# Fitting a nanobody loop to the active-site face of thioredoxin

Thioredoxin is a small enzyme that reduces disulfide bonds, using a pair of cysteines beside an exposed tryptophan. That corner is the target here, and it poses a mixed chemical problem. The tryptophan, prolines and an isoleucine offer a greasy surface, but a shallow one. Around them lie exposed backbone, a serine, an arginine and some acidic residues. A binder has to cover the greasy part without leaving its own polar groups, or the target's, poorly matched.

The binder is a nanobody, a single antibody domain, and residues in both chains are numbered sequentially. Every structure is modelled, and every outcome is a predicted shift in binding, not something measured at the bench.

Target, thioredoxin from Rubinisphaera brasiliensis (possibly one domain of it): MAVKHANDSTFSQAVLQSNVPVLVDFHADWCPPCRMMDSTVNEIADELGPNADVVKVNVDDAQETAASYGIRSIPTFAVVHNGQVQTQLTGVVPKDQLLTELQRFTTM

Starting nanobody: EVQLVESGGGQVETGGSLRLSCQASGSTSLILMYAWFRQRPGKEREFVATIEVSDGSTTYGSSVKGRFTISRDNAKSTVYLQMNSLKPEDTAVYYCYAVTEYYVSWGQGTQVTVSS

Predicted structure:
């Protein structure tokens, strides 16, 4: 399944109104550590298929959203379930850790 | 994690000078490089200056080269941006950035306003 993208105008629909858990990847083009995570988030999206969504949020296109969640370091990963942030992890994070946090909320 | 707090912004006339400060705290030993970025009204964030922690090398954006100087005080975990010969187009929110191996952090920014 392809990784989705959201900005300030689409964040609520893509993330808060989702009926599955969402892994949110806050990132920016000027962030080298962010790029290190690209293959990992793609693999997670493929492995979980319809049971979760992966949504990338570029903080330059989503400044109000990033501010509202206190994002001042990137990459930052948030697991959102039923419109609520359940976990927030900063920096380059191992794939298994992201999967563990996200799968707390999948039906599988 | 690294926290950054900028200070020193304010209003100044064209041709004037300001010195911005950025105090780093937390895991400051992880920082490889500091940077200043700015966001002018209605524009994208743009690069201003960098300083490497290891050797003190600096780089500058073309619009500020020769007028701005980045420096740091290693003992205080503080980075400075000396801004001279200020112009109205330098009006922006200035952000301090810290780059580590695992993440990039930034502060809340400080407003600089250069009046005609």
């Amino acid at each position: 399944m392809a990784v989705k993208h959201a900005n300030d105008s689409t964040f609520s629909q893509a993330v808060l109104q989702s009926n599955v858990p969402v892994l949110v990847d806050f990132h920016a083009d000027w962030c080298p550590p962010c790029r290190m995570m690209d293959s990992t988030v793609n693999e997670i999206a493929d492995e979980l298929g319809p049971n979760a969504d992966v949504v990338k949020v570029n903080v330059d296109d989503a400044q109000e959203t990033a501010a509202s969640y206190g994002i001042r370091s990137i990459p930052t990963f948030a697991v959102v379930h039923n419109g609520q942030v359940q976990t927030q992890l900063t920096g380059v994070v191992p794939k298994d850790q992201l999967l563990t946090e996200l799968q707390r909320f999948t039906t599988m | 994690e690294v926290q950054l707090v900028e200070s020193g912004g304010g209003q100044v006339e064209t041709g004037g000078s300001l010195r911005l400060s950025c105090q780093a705290s937390g895991s400051t030993s992880l920082i490889l490089m500091y940077a200043w970025f700015r966001q002018r009204p209605g524009k994208e964030r743009e690069f201003v200056a960098t300083i490497e922690v290891s050797d003190g090398s600096t780089t500058y954006g073309s619009s500020v080269k020769g007028r701005f100087t980045i420096s740091r005080d290693n003992a205080k975990s503080t980075v400075y941006l000396q801004m001279n010969s200020l112009k109205p187009e330098d009006t922006a929110v200035y952000y301090c950035y810290a780059v580590t191996e695992y993440y990039v952090s930034w502060g809340q920014g400080t407003q600089v306003t250069v009046s005609s």

In the starting model, the binder works mostly through its third loop, CDR3. Tyr97 and Val104 pack on the target's Trp30, and Val104 also covers Cys31 and Pro33. The backbones of Tyr102, Val104 and Trp106 pair with those of the target's Val92, Ile74 and Arg72. Trp106, just past the loop, lies across Trp30 and the stretch from Ile71 to Ile74.

1. The first variant makes two substitutions in CDR3, V99F and S105N. Val99 has no steady contact with the target, while Ser105 hydrogen-bonds to the target's Ser73. What happens to binding if we go with V99F and S105N? It is predicted to improve, and both are carried forward. Phe99 now packs on Trp30, and Asn105 packs on Ser73 in place of the hydrogen bond. The likely gain is the extra aromatic surface against Trp30, though the pair can't be separated here.

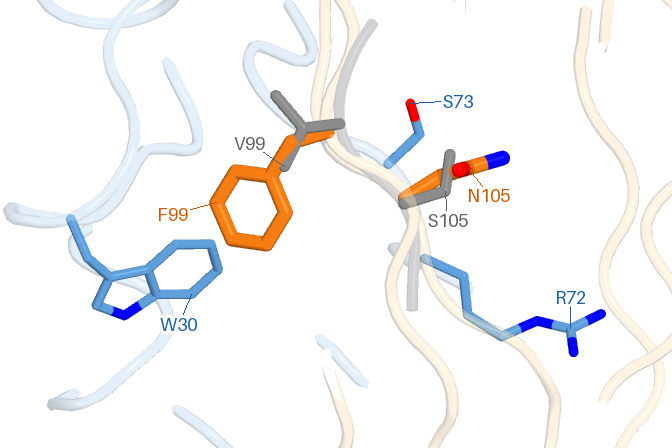
Close-up of V99F and S105N near the target's Trp30, Arg72 and Ser73, with old side chains gray, new ones orange and the target blue. Dashes in these pictures mark polar contacts in a single prediction; the text counts only contacts that most of the models share.

2. Next comes E101P, again in CDR3. Glu101 only grazes the target's Pro33 and Met36. Would the E101P variant bind the target weaker than the best design so far, or stronger? Much weaker, by the prediction, so Glu101 stays. The model finds no dependable placement for Pro101. Proline restricts the backbone and lacks its NH hydrogen, so it may well disturb the loop's shape.

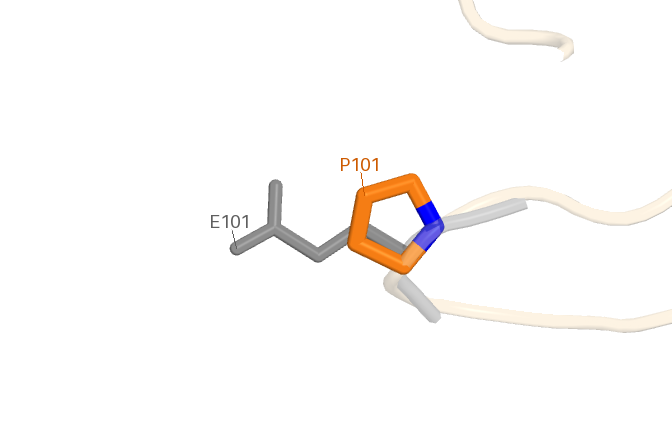
Close-up of E101P, laid onto the earlier design's pose, with no target residue close enough to be drawn.

3. This variant pairs Y97L with E101K. Tyr97 packs on the target's Trp30, and Glu101 still has only glancing contact with Pro33 and Met36. Might it be expected to bind the target more poorly? No; better binding is predicted, and both substitutions join the best design so far. Leu97 keeps the packing on Trp30, and the binder's Phe37, a framework residue, now packs there too. A smaller side chain at 97 may make room for that, while Lys101 touches no more than Glu101 did. The two effects remain unseparated.

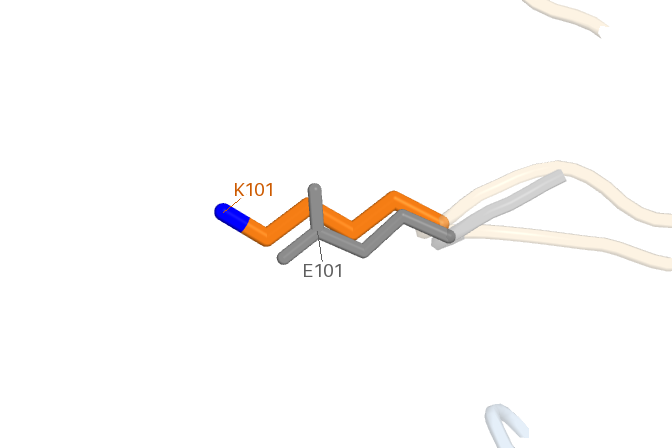
Close-up of E101K, with no target residue close enough to be drawn.

4. Now K101N is combined with V104T. Lys101 skims Pro33 and Met36, while Val104 packs on the target's Trp30, Cys31 and Pro33 and pairs with Ile74 through its backbone. Does this combination leave binding intact? No, it is predicted to impair it, and neither substitution is kept. Thr104 holds on to Trp30 and the backbone pairing but loses Cys31 and Pro33, and Asn101 still makes only slight contact. A new salt bridge from the binder's Arg45 to the target's Asp60 doesn't make up the difference. Threonine's added polarity is a plausible cost on this greasy patch, but Asn101 may share the blame.

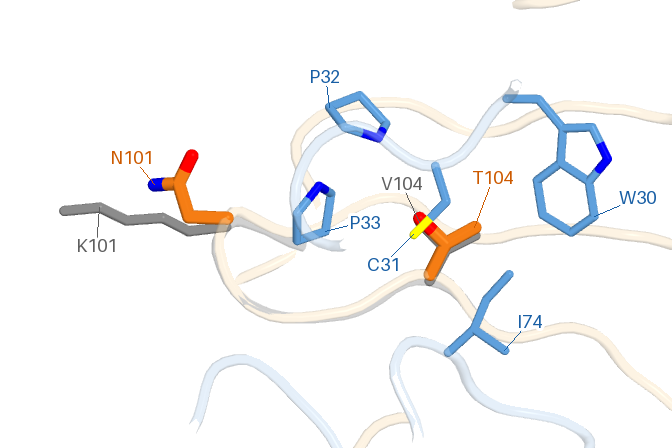
Close-up of K101N and V104T near the target's Trp30, Cys31, Pro32, Pro33 and Ile74.

5. F99A and Y103M come together next. Phe99 now packs on the target's Pro32, and Tyr103 lightly brushes Pro33, Ser73, Ile74, Pro75 and Gly91. Which better describes this variant: a stronger binder than the best design so far, or a weaker one? A much weaker one, according to the prediction, so it is set aside. Ala99 has no steady contact, whereas Met103 packs on Thr90 and Gly91. Asn105 also trades its packing on Ser73 for a hydrogen bond. Losing the large apolar side chain at 99 is the likelier problem, but this pair alone can't prove it.

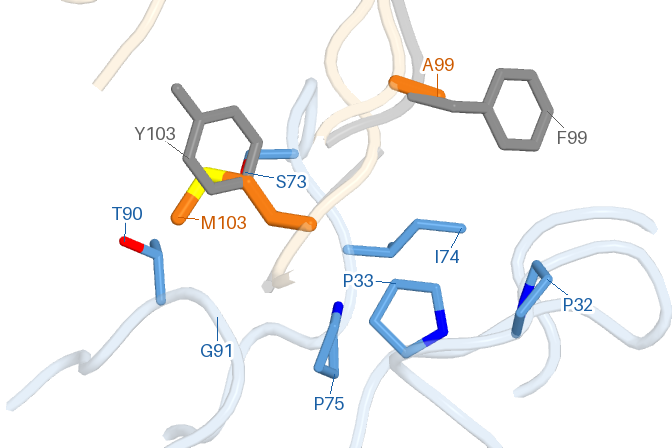
Close-up of F99A and Y103M near the target's Pro32, Pro33, Ser73, Ile74, Pro75, Thr90 and Gly91.

6. The same two positions change again, this time as F99W and Y103I. Phe99 packs on Pro32, and Tyr103 has its scattered light contacts. Does this variant weaken or strengthen the association of the binder with the target? Neither, to judge by the prediction, and the best design so far stands. Trp99 packs on the target's Trp30 and its side chain hydrogen-bonds to that residue's backbone, while Ile103 packs on Ser73, Thr90 and Gly91. Arg45 also reaches Asp60. So many new contacts without a predicted gain are not explained by the model; a large aromatic at 99 at least seems acceptable.

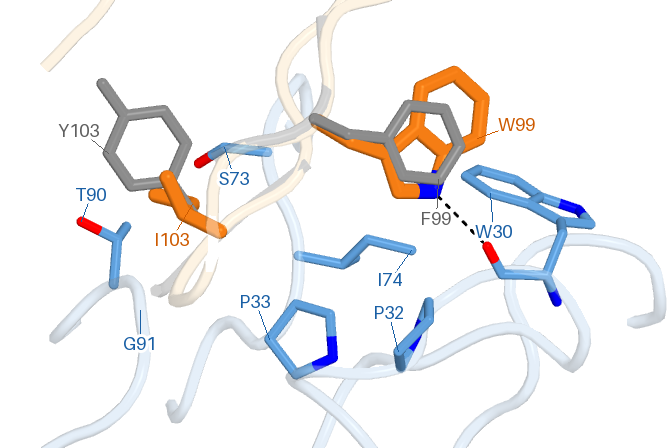
Close-up of F99W and Y103I near the target's Trp30, Pro32, Pro33, Ser73, Ile74, Thr90 and Gly91.

7. L97F is joined by Y103S. Leu97 packs on the target's Trp30, and Tyr103 brushes the residues around Ser73 and Gly91. What happens to binding if we go with both? It is predicted to get much weaker, and both are dropped. Neither new residue has a trustworthy position in the model, so there are no contacts to explain the fall, and nothing here divides the blame between them.

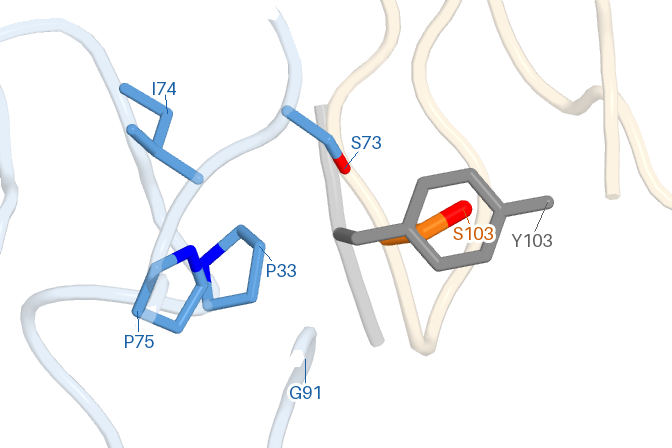
Close-up of Y103S, laid onto the earlier design's pose, near the target's Pro33, Ser73, Ile74, Pro75 and Gly91.

8. Y102I is a single substitution. Tyr102 pairs with the target's Val92 through its backbone and packs on the same residue. Would the Y102I variant bind the target weaker than the best design so far, or stronger? Probably neither; the predicted binding is roughly equal, and Tyr102 stays. Ile102 keeps both the backbone pairing and the packing on Val92, which may be why the aromatic ring can go without much consequence.

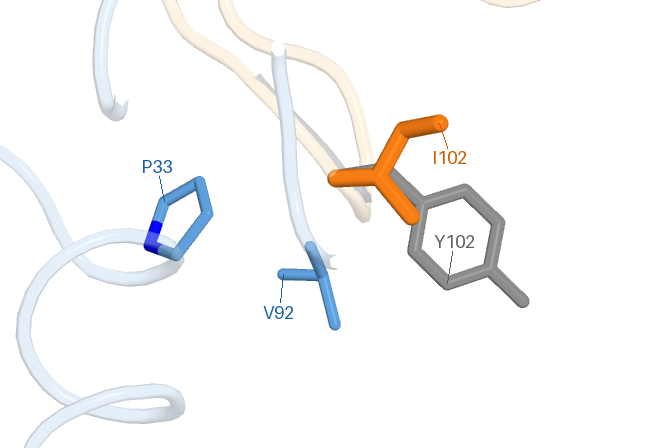
Close-up of Y102I near the target's Pro33 and Val92.

9. F99Y is tried with N105V. Phe99 packs on the target's Pro32, and Asn105 on its Ser73. Might this variant be expected to bind the target more poorly? No; similar binding is predicted, and the best design so far is unchanged. Tyr99 still packs on Pro32, and its side chain adds a hydrogen bond to the backbone of Trp30. Val105 still packs on Ser73. Position 99 keeps its aromatic ring and position 105 its contact, which fits the flat result.

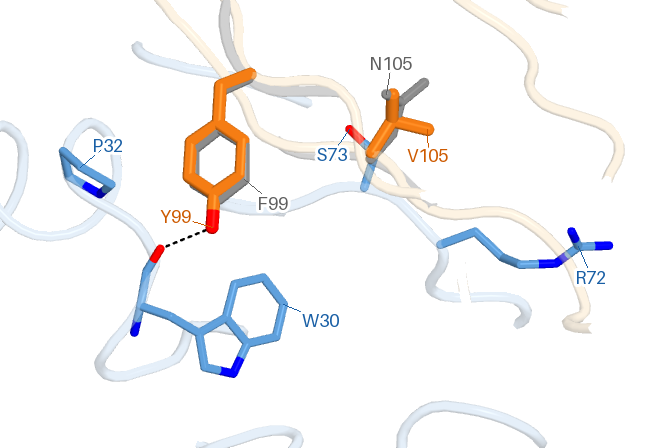
Close-up of F99Y and N105V near the target's Trp30, Pro32, Arg72 and Ser73.

10. Here L97F stands alone. Leu97 packs on the target's Trp30, alongside the binder's Phe37. Does L97F leave binding intact? No, the prediction is that it impairs binding, so Leu97 remains. Phe97 packs on Trp30 as well, but Phe37 loses its contact there; the bulkier ring may crowd it out. The drop is smaller than when Y103S came along, which hints that serine at 103 adds a cost of its own.

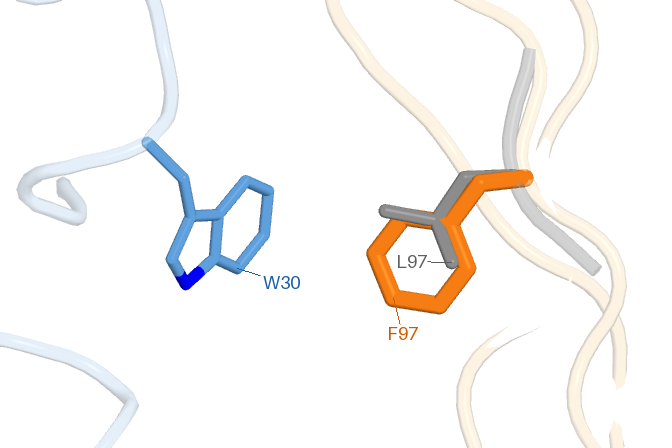
Close-up of L97F near the target's Trp30.

11. T100I changes a residue near the tip of the loop. Thr100 has only a faint contact with the target's Pro33. Which better describes the T100I variant: a stronger binder than the best design so far, or a weaker one? A weaker one, by the prediction, and Thr100 is retained. Ile100 touches Pro33 just as faintly, while Tyr102 gains packing on Met36 and the backbone of Val104 hydrogen-bonds to Ser73. These contacts don't explain the loss.

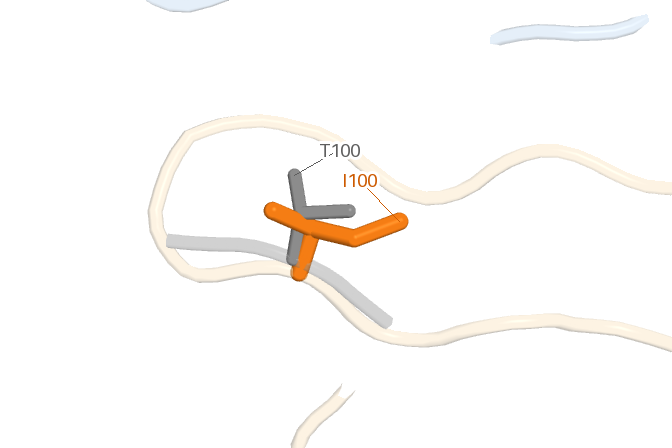
Close-up of T100I, with no target residue close enough to be drawn.

12. L97Q and Y102D put polar groups at two contact positions. Leu97 packs on the target's Trp30; Tyr102 packs on Val92 and pairs with its backbone. Does this variant weaken or strengthen the association of the binder with the target? It is predicted to weaken it greatly, and neither substitution is kept. The model can't place either residue reliably. A polar amide is a poor replacement for leucine against an aromatic surface, which may contribute, but the pair can't be split.

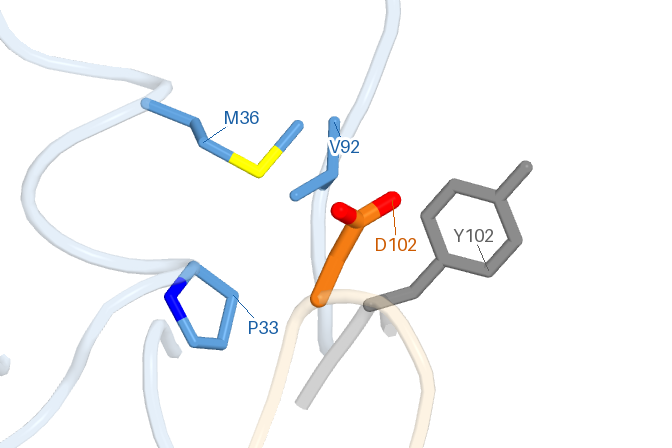
Close-up of Y102D, laid onto the earlier design's pose, near the target's Pro33, Met36 and Val92.

13. Y103M returns without its earlier partner. Tyr103 makes light contact with Pro33, Ser73, Ile74, Pro75 and Gly91 of the target. What happens to binding if we go with Y103M? Nothing much; it is predicted to be roughly unchanged, and Tyr103 stays. Met103 packs on Gly91, Asn105 hydrogen-bonds to Ser73 instead of packing on it, and Trp106 regains Ile71. Another sizeable apolar side chain seems to serve here, which points to F99A as the main cost in the earlier pair.

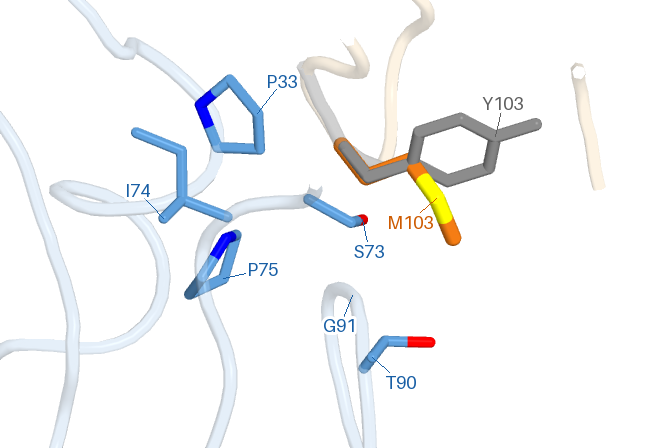
Close-up of Y103M near the target's Pro33, Ser73, Ile74, Pro75, Thr90 and Gly91.

14. N105S puts back the residue that position 105 had at the start. Asn105 packs on the target's Ser73. Would the N105S variant bind the target weaker than the best design so far, or stronger? Stronger, by the prediction, and Ser105 is carried forward. It hydrogen-bonds to Ser73, Arg45 forms a salt bridge with Asp60, and Trp106 packs on Ile71 again. A small hydroxyl side chain probably suits the polar Ser73 better. It also suggests that V99F, rather than S105N, drove the first improvement.

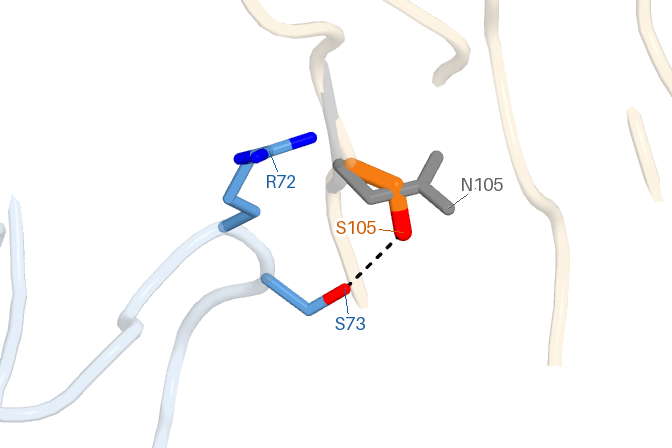
Close-up of N105S near the target's Arg72 and Ser73.

15. S105T adds a methyl group at the same place. Ser105 hydrogen-bonds to the target's Ser73. Might the S105T variant be expected to bind the target more poorly? No; binding is predicted to be similar, and Ser105 stays. Thr105 keeps that hydrogen bond, packs on Ser73 and reaches the backbone of Arg72 with its side chain, but the binder's Glu1 loses its own hydrogen bond to Ser73. Those changes may offset one another.

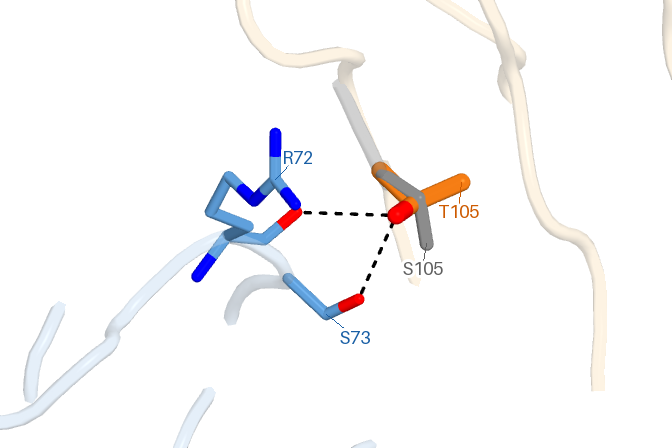
Close-up of S105T near the target's Arg72 and Ser73.

16. Y102E places an acid where Tyr102 packs on the target's Val92 and pairs with its backbone. Does Y102E leave binding intact? Yes, essentially untouched as far as the prediction goes, though Tyr102 is kept. Glu102 retains the pairing and the packing, while the binder's Gln108 lets go of Arg72. The backbone pairing probably matters more here than the kind of side chain.

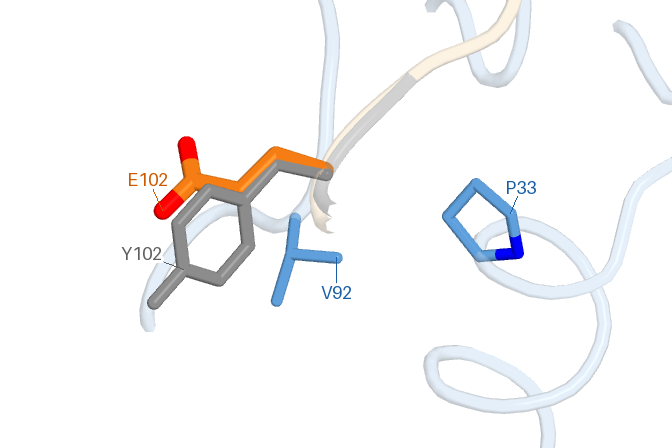
Close-up of Y102E near the target's Pro33 and Val92.

17. L97Y and K101Y bring in two tyrosines. Leu97 packs on the target's Trp30, and Lys101 grazes Pro33 and Met36. Which better describes this variant: a stronger binder than the best design so far, or a weaker one? A much weaker one, the prediction says, and both are rejected. Neither tyrosine is placed with any certainty, so the contacts offer no explanation. Tyr97 was present at the start, so the trouble may depend on its new surroundings or on Tyr101.

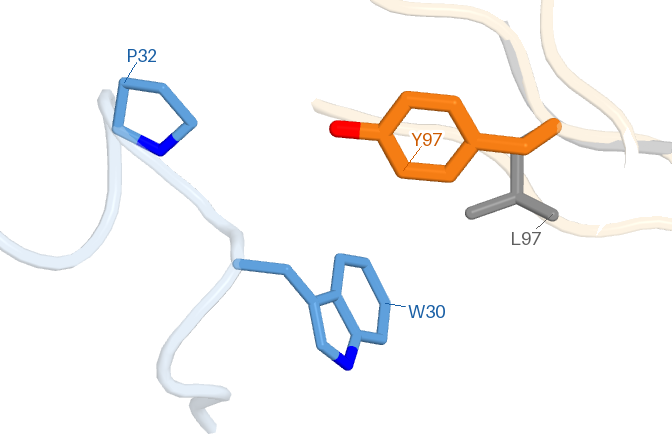
Close-up of L97Y, laid onto the earlier design's pose, near the target's Trp30 and Pro32.

18. L97I and F99I put isoleucine at both positions. Leu97 packs on the target's Trp30, and Phe99 on its Pro32. Does this variant weaken or strengthen the association of the binder with the target? It weakens it, by the prediction, and the best design so far is kept. Ile97 hardly reaches Trp30, and Ile99 has no steady contact. Both replacements are greasy, so the likely fault is lost contact rather than polarity, with the shares unknown.

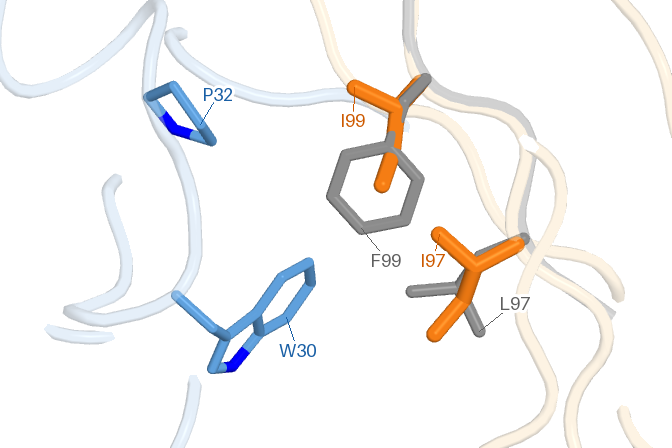
Close-up of L97I and F99I near the target's Trp30 and Pro32.

19. L97K is paired with K101S. Leu97 packs on the target's Trp30, and Lys101 has its slight contact with Pro33 and Met36. What happens to binding if we go with both? It is predicted to become much weaker, and neither is adopted. The model settles on no clear position for either residue. A charged group is a doubtful substitute for leucine against Trp30, but K101S may also contribute.

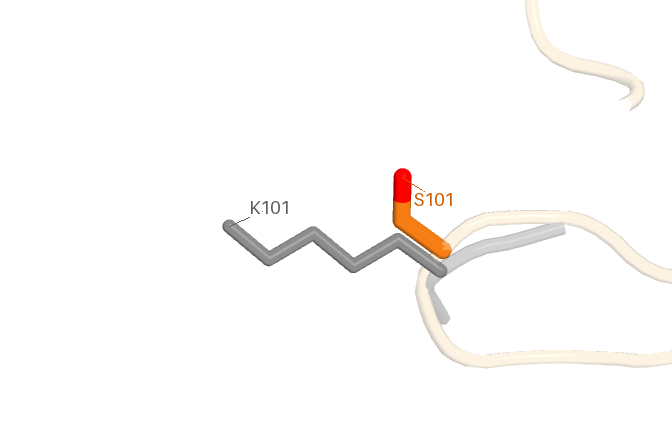
Close-up of K101S, laid onto the earlier design's pose, with no target residue close enough to be drawn.

The overall best is therefore the variant that restored Ser105. It differs from the starting nanobody by Y97L, V99F and E101K, and is predicted to bind far better.

Best design: EVQLVESGGGQVETGGSLRLSCQASGSTSLILMYAWFRQRPGKEREFVATIEVSDGSTTYGSSVKGRFTISRDNAKSTVYLQMNSLKPEDTAVYYCLAFTKYYVSWGQGTQVTVSS

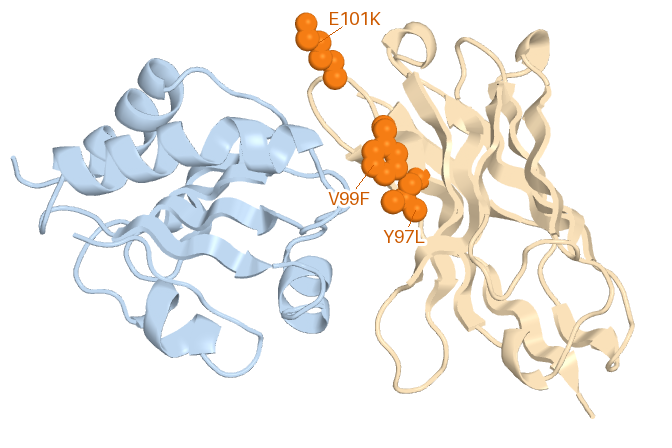
The whole complex, target pale blue and binder pale orange, with the side chains that differ from the start as orange spheres.

What does this target want from a binder? Above all, the predictions favor apolar cover over Trp30 and its neighbors. At 97, leucine is the best choice seen: phenylalanine alone is worse, and isoleucine, glutamine, tyrosine and lysine all appear in losing pairs. At 99, a large aromatic is favored, with phenylalanine, tyrosine and tryptophan looking interchangeable, while alanine and probably isoleucine fall short. Valine at 104 suits the patch formed by Trp30, Cys31 and Pro33, though threonine was tested only beside another change.

Where the surface turns polar, the needs differ. Position 105 favors a small hydroxyl side chain, serine or threonine, facing Ser73. Position 102 tolerates tyrosine, isoleucine or glutamate as long as its backbone pairs with Val92. Position 103 accepts methionine and probably isoleucine, while serine is suspect. Trp106 and its backbone pairing with Arg72 were never varied, but they recur as a broad anchor. Arg45 opposite Asp60 is a sensible charge match, though it appears in weaker variants too and can't carry binding alone.

Finally, light contact doesn't mean freedom to change. Proline at 101 is predicted to be very costly and isoleucine at 100 harmful, although neither original residue does much at the surface. Lysine at 101 arrived together with Leu97, so its own value remains open.